# A nanobody against the ubiquitin ligase G2E3

The starting design was a nanobody (VHH) modelled with all three CDR loops resting on its target, human G2/M phase-specific E3 ubiquitin-protein ligase (G2E3).

Target sequence: IWNSALDAFRNRNFNPSYAIEVAYVIENDNFGSEHPGSKQEFLSLLMQHLENSSLFEGSLSKNLSLNSQALKENLYYEAGKMLAISLVHGGPSPGFFSKTLFNCLVYGPENTQPILDDVSDFDVAQIIIRINTATTVADLKSIINECYNYLELIGCLRLITTLSDKYMLVKDILGYHVIQRVHTPFESFKQGLKTLGVLEKIQAYPEAFCSILCHKPESLSAKILSELFTVHTLPDVKALGFWNSYLQAVEDGKSTTTMEDILIFATGCSSIPPAGFKPTPSIECLHVDFPVGNKCNNCLAIPITNTYKEFQENMDFTIRNTLRLEKE

Starting nanobody: EVQLVESGGGLVKPGGSLRLSCAASGFTFSDYAAAWFRQAPGKEREFVSAISQSGYTIYADSVKGRFTISRDNAKNSLYLQMNSLRAEDTAVYYCAASPDLPYDFLTPSEYDYWGQGTLVTVSS

Predicted starting complex, target first:
Amino acid sequence: IWNSALDAFRNRNFNPSYAIEVAYVIENDNFGSEHPGSKQEFLSLLMQHLENSSLFEGSLSKNLSLNSQALKENLYYEAGKMLAISLVHGGPSPGFFSKTLFNCLVYGPENTQPILDDVSDFDVAQIIIRINTATTVADLKSIINECYNYLELIGCLRLITTLSDKYMLVKDILGYHVIQRVHTPFESFKQGLKTLGVLEKIQAYPEAFCSILCHKPESLSAKILSELFTVHTLPDVKALGFWNSYLQAVEDGKSTTTMEDILIFATGCSSIPPAGFKPTPSIECLHVDFPVGNKCNNCLAIPITNTYKEFQENMDFTIRNTLRLEKE
Amino acid sequence: EVQLVESGGGLVKPGGSLRLSCAASGFTFSDYAAAWFRQAPGKEREFVSAISQSGYTIYADSVKGRFTISRDNAKNSLYLQMNSLRAEDTAVYYCAASPDLPYDFLTPSEYDYWGQGTLVTVSS
Repeated sequence: IWNSALDAFRNRNFNPSYAIEVAYVIENDNFGSEHPGSKQEFLSLLMQHLENSSLFEGSLSKNLSLNSQALKENLYYEAGKMLAISLVHGGPSPGFFSKTLFNCLVYGPENTQPILDDVSDFDVAQIIIRINTATTVADLKSIINECYNYLELIGCLRLITTLSDKYMLVKDILGYHVIQRVHTPFESFKQGLKTLGVLEKIQAYPEAFCSILCHKPESLSAKILSELFTVHTLPDVKALGFWNSYLQAVEDGKSTTTMEDILIFATGCSSIPPAGFKPTPSIECLHVDFPVGNKCNNCLAIPITNTYKEFQENMDFTIRNTLRLEKE
Repeated sequence: EVQLVESGGGLVKPGGSLRLSCAASGFTFSDYAAAWFRQAPGKEREFVSAISQSGYTIYADSVKGRFTISRDNAKNSLYLQMNSLRAEDTAVYYCAASPDLPYDFLTPSEYDYWGQGTLVTVSS
């Protein structure tokens, strides 16, 4: 079962039955004592599959979706359970919850205000935008008349007397789509999260669990860039040491070069794509005076220098001048 | 340090076009909502356009159909394509950002980060 589940996950063939079975064995057994590397790989793949599953919707951060087949198969409960088991057994931080989903879990749906980006239906988002940008009562009434059947269907139709009534209307539409529509999935997911007392811990320590569960804006750091580039099998230890020191100096503000400048120089991109880079970025050490960025291969060639000062000067000079020319 | 730097402003004749750029640094731009505001001499700063993290676009009525907001998350950049420019479009244009698109996205105080502005002058 373990090898079959791992092979399916590695080939991007998510199988809920395997996932449920392995999570059950982890909950009831010392899986890690027999297969420590397999446990960590399984938990990592499981979190990726949950994030990208039909149980969740959204582009950057995720809210629950309404999936009738998944409800019939009790998959929202099992997803909550899998997440709880992963957290207790040292799995990776999920990091994909919207703040709205998190706040619903901690403070309750009735105390949570959804935002426009929680809505994944483009047509609904456009209706909300039109209502919220109305500047006169006449315009607002016209918009409501155009959307009359939709507003009646979702139970949000209301009498408009002042322009400020648009804010309650927008609140009601958001509340329907993000909270009320997915009430049954949410309660099932919440029940699964009670596994091993995890939900209660999330509610007791919301600040710590927000940092683990919620999507965060990712900023480039020395650690992230250092880990991004694959190193040659026979690296020059001195040059790599200078490279790591350079990244730390850039992070500390001791250079005019930014982390984004370095990434652009090596890859042409100012941020790491969600799917990662193709090809995988790499770093090599050359007996040259100045660094080279090969954006086609995402390869950064760093100079081998006698001192760190020389290294930093050559990096800063080349990156600054290369990026300046590209902006022209 | 978080920085937003606008460029692309200048002098243009009525009916002309300009493309404004805003280069973001010090954060992962794709995780932020972004907006353009403008301030004409003697006037309050007013909303022009916004784009959410997921890509929803919003336009003030005065610019709808003439201006196009876009973002290039790989280049950490925000753009405003301004076509069919009019004299009343003359203003300093500001780039703004926040981690989430504010509930009241028309109001400047709802945005966390701001650029220094770029001047657009529409004049014959």

Residues are numbered sequentially along each chain, not by an antibody scheme. The binder's CDR1 lay against target H215, P217 and E218. CDR2 gathered hydrogen bonds around target D117 and covered a nonpolar patch formed by L116, F122, A125 and I129. CDR3 reached target I115, N132, T133, Y167 and V170.

However plausible they seem, all structures and binding effects here were computed, not measured. Each mutant was compared with the parent, meaning the best design up to that point.

## CDR3 beside target Y167

The first mutant carried D104->M, replacing a binder aspartate that only grazed target Y167. Predicted binding was essentially unchanged, and the parent stayed. Methionine settled against Y167, but the pose shifted: the binder gained contacts with target E218 and E326 while losing packing on P217 and F122. These changes may have offset one another.

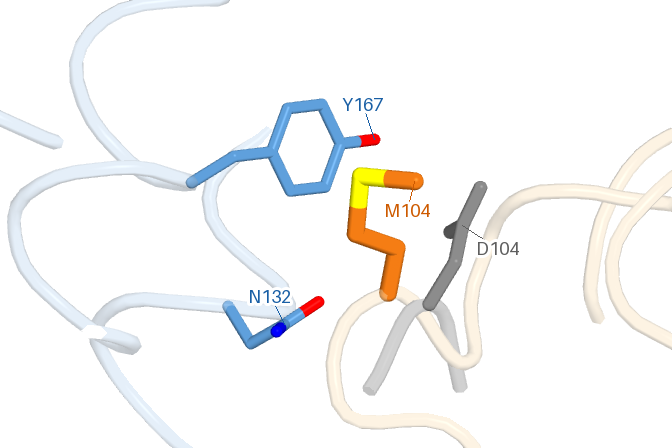
D104->M near target N132 and Y167, with the old side chain in gray, the new one in orange and target residues in blue. The close-ups each come from a single predicted structure, whose polar contacts are dashed; the text follows the consensus of the predictions, so the two can differ.

## CDR2 and CDR1 against the target's loops

The edit Q53->R changed a binder glutamine that leaned on target L60 and hydrogen-bonded through its backbone to D117. It was expected to enhance affinity, and this mutant became the parent. Arginine kept the backbone bond and gave up L60, while binder S54 gained a backbone bond to D117. Positive charge may suit this acidic neighbourhood, although no salt bridge appeared.

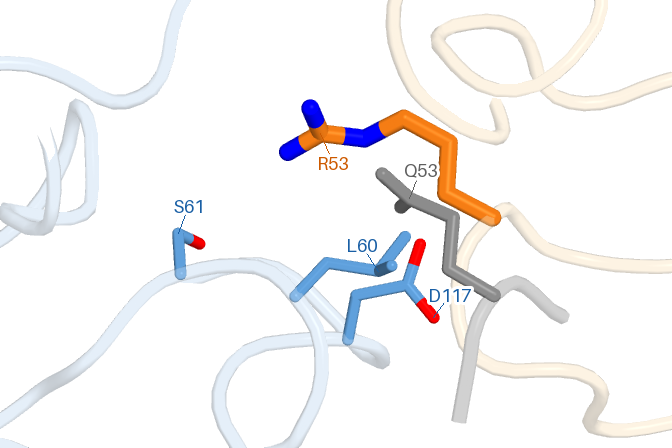
Q53->R with target L60, S61 and D117.

In CDR1, D31->Y replaced an aspartate resting on target P217. The edit was predicted to be neutral and was not kept. Tyrosine covered both H215 and P217, but elsewhere binder D100 came close to target D117. Repulsion between those acids may have cancelled any benefit of the extra packing.

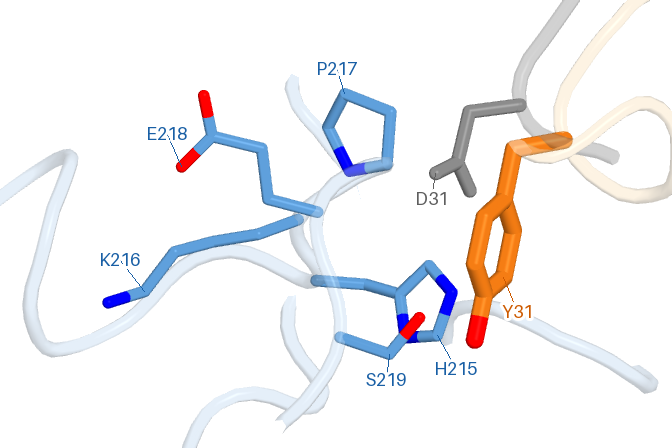
D31->Y beside the target stretch from H215 to S219.

Binder S52 hydrogen-bonded to target D117, and S52->W put a large ring in its place. By the model, the mutant was about as likely to bind as the parent, which was retained. The pose was different, however, with tryptophan lying against target G241 and N244 and bonding to S245. The result therefore gave no evidence that tryptophan fitted beside D117.

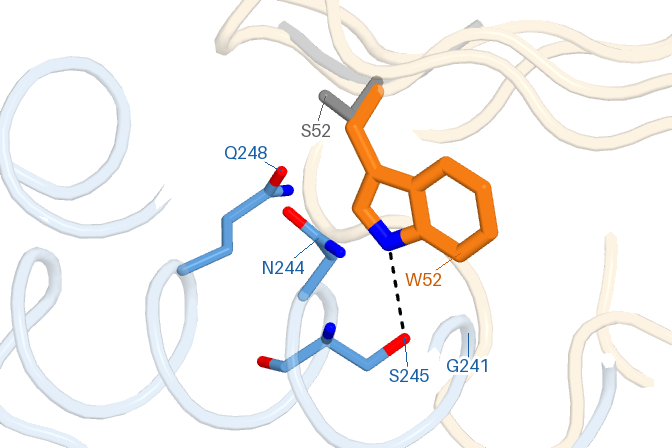
S52->W near target G241, N244, S245 and Q248, with the old binder overlaid on the new pose.

## CDR3 at target N132 and T133

The edit F105->W enlarged a binder ring that sat against target N132 and T133. Predicted binding was greatly improved, making this mutant the parent. Tryptophan kept N132, reached L116 and I129, and hydrogen-bonded to T133, while binder Y103 gained packing on target Y167. The indole probably suited this partly polar site because it offers both a broad nonpolar face and an NH donor.

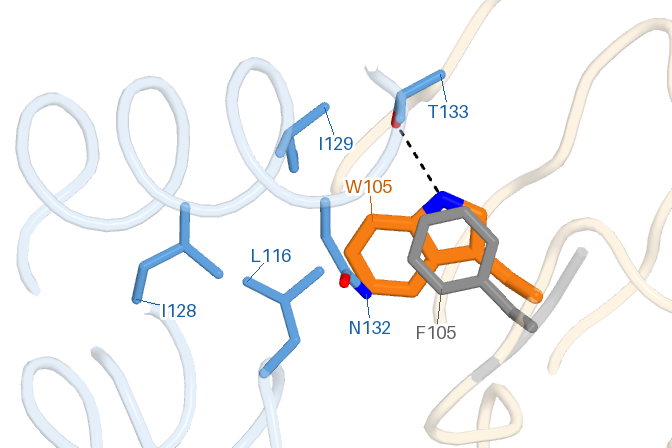
F105->W among target L116, I128, I129, N132 and T133.

## CDR2 position 52, alone and with other loops

With S52->H, histidine replaced the binder serine that bonded to target D117. This was predicted to be strongly deleterious, and the edit was dropped. The mutant could not be placed reliably on the target. Histidine may have crowded the bonds around D117; the still larger tryptophan had been neutral in an earlier parent, but only in another pose.

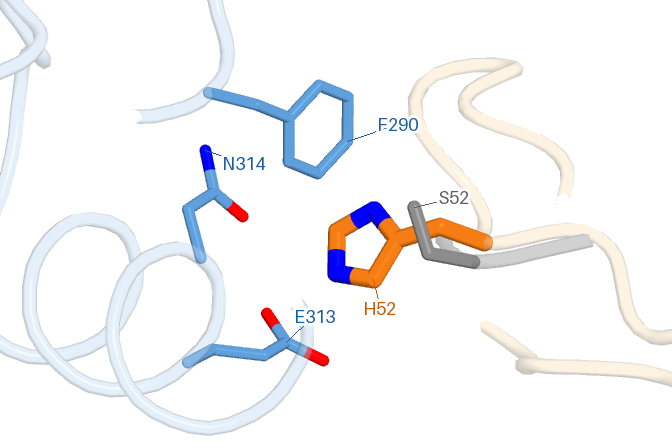
S52->H near target F290, E313 and N314, with the old binder overlaid on the new pose.

Another mutant combined S52->K with D104->F, changing the same serine and a binder aspartate that now lay against target Y167. By the model it was far less likely to bind, so the parent stood. No dependable pose emerged. Lysine might have seemed a natural partner for D117, but its effect could not be separated from that of the phenylalanine.

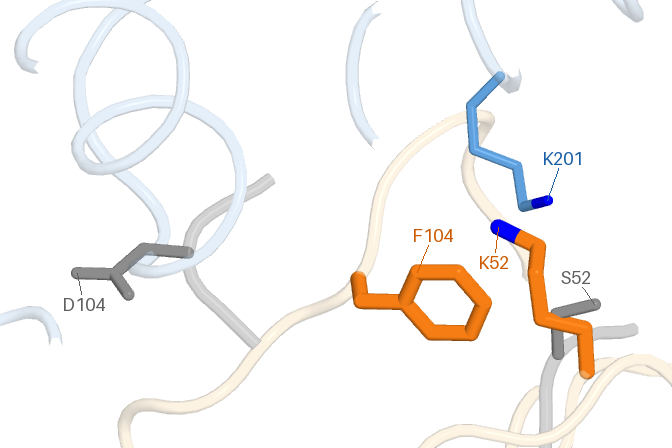
S52->K and D104->F with target K201, the old binder superimposed on the new pose.

Next, T28->Y accompanied S52->H. The binder threonine had only brushed target P217 and E218, while the serine held D117. The pair was expected to reduce affinity sharply and was discarded. The pose was again uncertain. Since histidine alone had behaved similarly, it probably sufficed to explain the loss, and tyrosine brought no evident rescue.

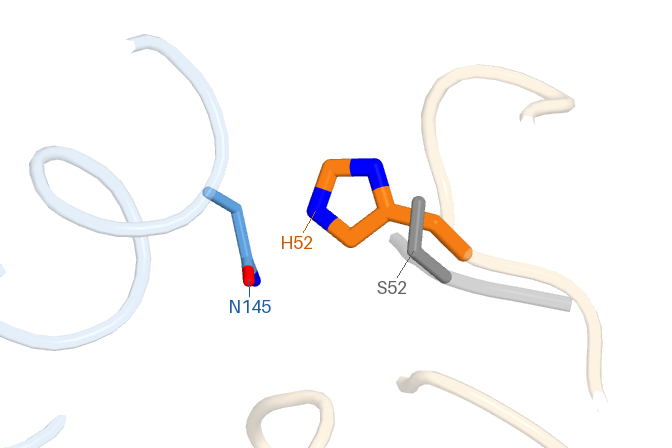
S52->H in the double mutant, near target N145, with the old binder superimposed on the new pose.

The edits S52->T and Y103->F were also made together. Binder S52 bonded to target D117, while binder Y103 lay on target Y167 and V170, bonded to the backbone of Y167, and used its own backbone to bond to N132. Predicted binding was slightly improved, and both edits passed into the parent.

In a shifted pose, threonine kept the D117 bond and added packing there, although binder S54 lost its backbone bond. Phenylalanine gave up the bond to Y167, kept the other contacts and also rested on target K171. Closer packing at either site could have supplied the small gain, as neither edit was tested alone.

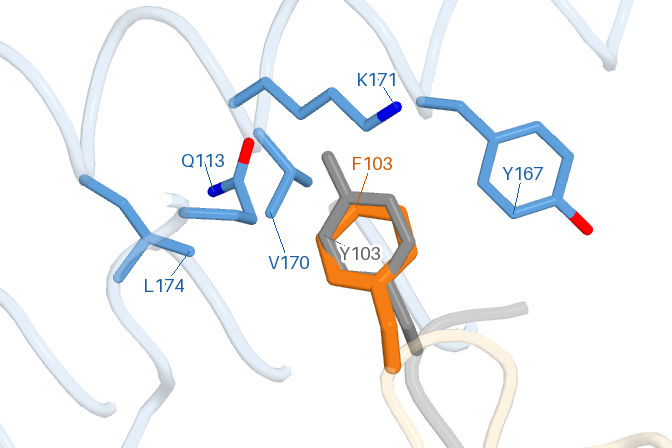
Y103->F among target Q113, Y167, V170, K171 and L174.

## The nonpolar contacts of CDR2 and CDR3

Binder Y56 covered target L116, F122 and A125 and bonded to the backbone of V119. The edit Y56->K was predicted to be neutral, and tyrosine was retained. Lysine lost F122 but preserved the other contacts and formed a salt bridge with target D117. Its long carbon chain apparently stood in for part of the ring, with the charge perhaps making up the difference.

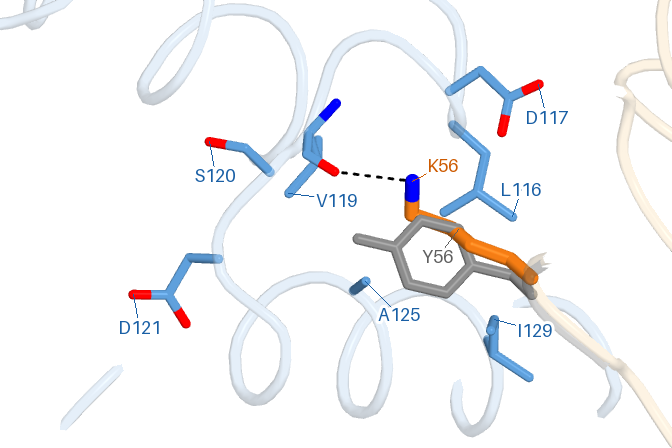
Y56->K with nearby target residues including L116, D117, V119 and A125.

The edit W105->N removed the binder indole that spanned target L116, I129 and N132 and bonded to T133. Predicted binding was greatly reduced, and the parent kept its tryptophan. Asparagine made no lasting contact. The pose shifted, bringing CDR1 to target S219 and taking binder I58 off target I129. A small polar group probably could not replace the ring's broad surface.

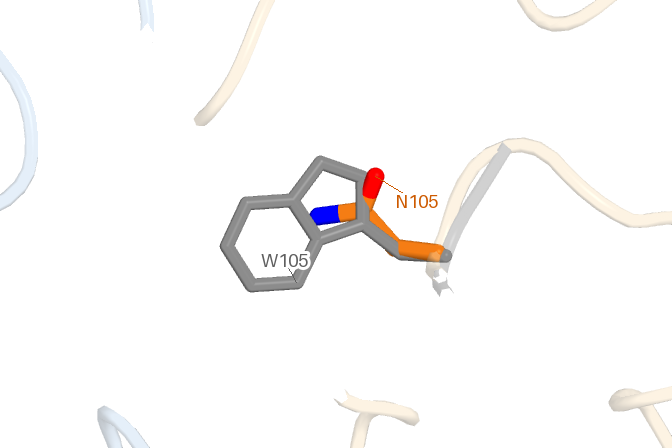
W105->N, with the old binder overlaid on the new pose and no target residue near enough to draw.

One mutant paired I58->F with the reversion F103->Y. The binder isoleucine touched target I129, and the phenylalanine contacted N132, Y167, V170 and K171. The combination was predicted to be strongly deleterious and was set aside. It gave no trustworthy pose from which to read contacts. Because earlier parents had accommodated Y103, crowding at position 58 was a reasonable but unproven explanation.

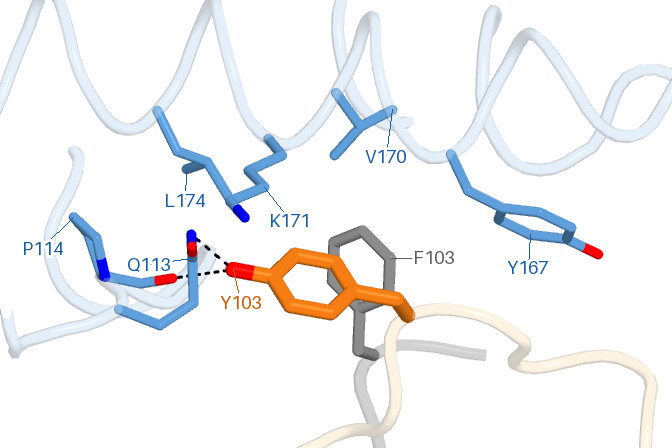
F103->Y with target Q113, P114, Y167, V170, K171 and L174.

The same F103->Y edit was then joined to W105->Y, altering both the binder ring on target Y167, V170 and K171 and the ring on L116, I129 and N132. This mutant was much less likely to bind, by the model, and was not adopted. Y103 now contacted target Q113, P114 and L174, while Y105 held only N132. Binder D104 also lost target Y167. Weaker anchoring across CDR3 seemed the likely cause, though each edit's share was unknown.

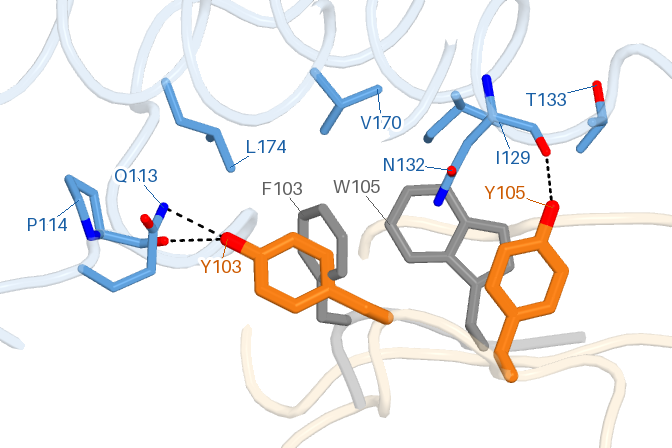
F103->Y and W105->Y with target residues including Q113, P114, N132 and L174.

The edit Y56->L replaced the binder tyrosine that lay over target L116, F122 and A125 and bonded to V119. It was expected to leave affinity about the same, and the parent remained. Leucine preserved the packing without the hydrogen bond, and binder T28 gained a bond to the backbone of target P217. Together with the lysine mutant, this suggested that position 56 did not require an aromatic ring.

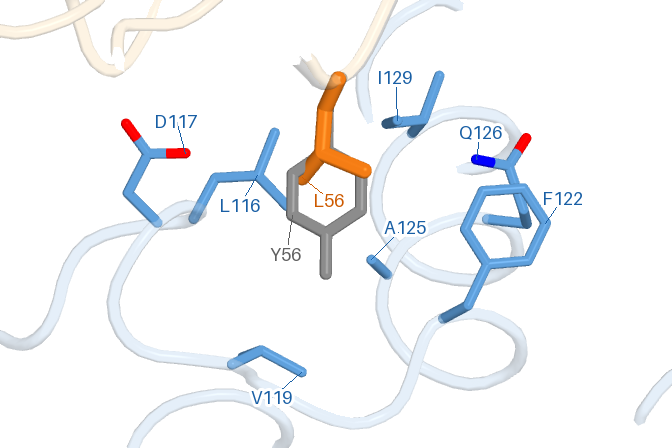
Y56->L with target residues including L116, V119, F122 and A125.

## The whole interface

The best design carried S52->T, Q53->R, Y103->F and F105->W. Its predicted binding was greatly improved over the start, and its interface was modelled with confidence.

Final nanobody: EVQLVESGGGLVKPGGSLRLSCAASGFTFSDYAAAWFRQAPGKEREFVSAITRSGYTIYADSVKGRFTISRDNAKNSLYLQMNSLRAEDTAVYYCAASPDLPFDWLTPSEYDYWGQGTLVTVSS

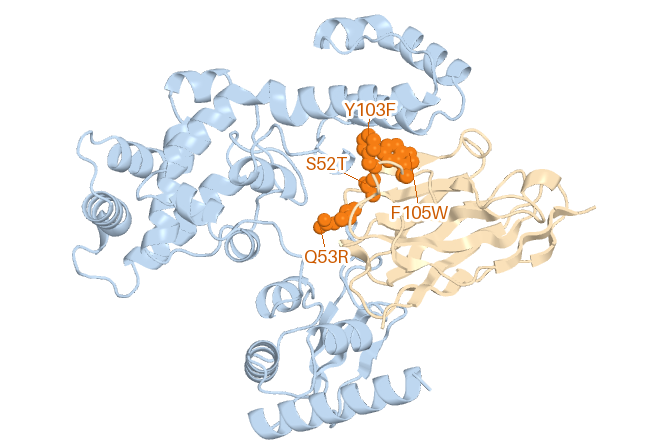
The final complex, with the target in pale blue, the binder in pale orange and side chains that differ from the start as orange spheres.

The predictions favored a binder anchored by both CDR3 and CDR2. The clearest preference was for tryptophan at binder position 105, spanning target L116, I129 and N132 and bonding to T133. An aromatic ring at 103 covered target Y167 and V170, with phenylalanine slightly favored when paired with T52. Around target D117, the preferred arrangement had a small hydroxyl residue at binder position 52 and arginine at 53, supported by the unvaried S54.

Position 56 accepted tyrosine, leucine or lysine, each able to pack on target L116 and A125, while added bulk at 31 or 104 alone brought no predicted gain. The predictions argued against a small polar residue at 105 and against large residues at 52, which came with a changed or uncertain pose. Phenylalanine at 58 and tyrosine at 105 were also disfavored, though each was tested only alongside F103->Y.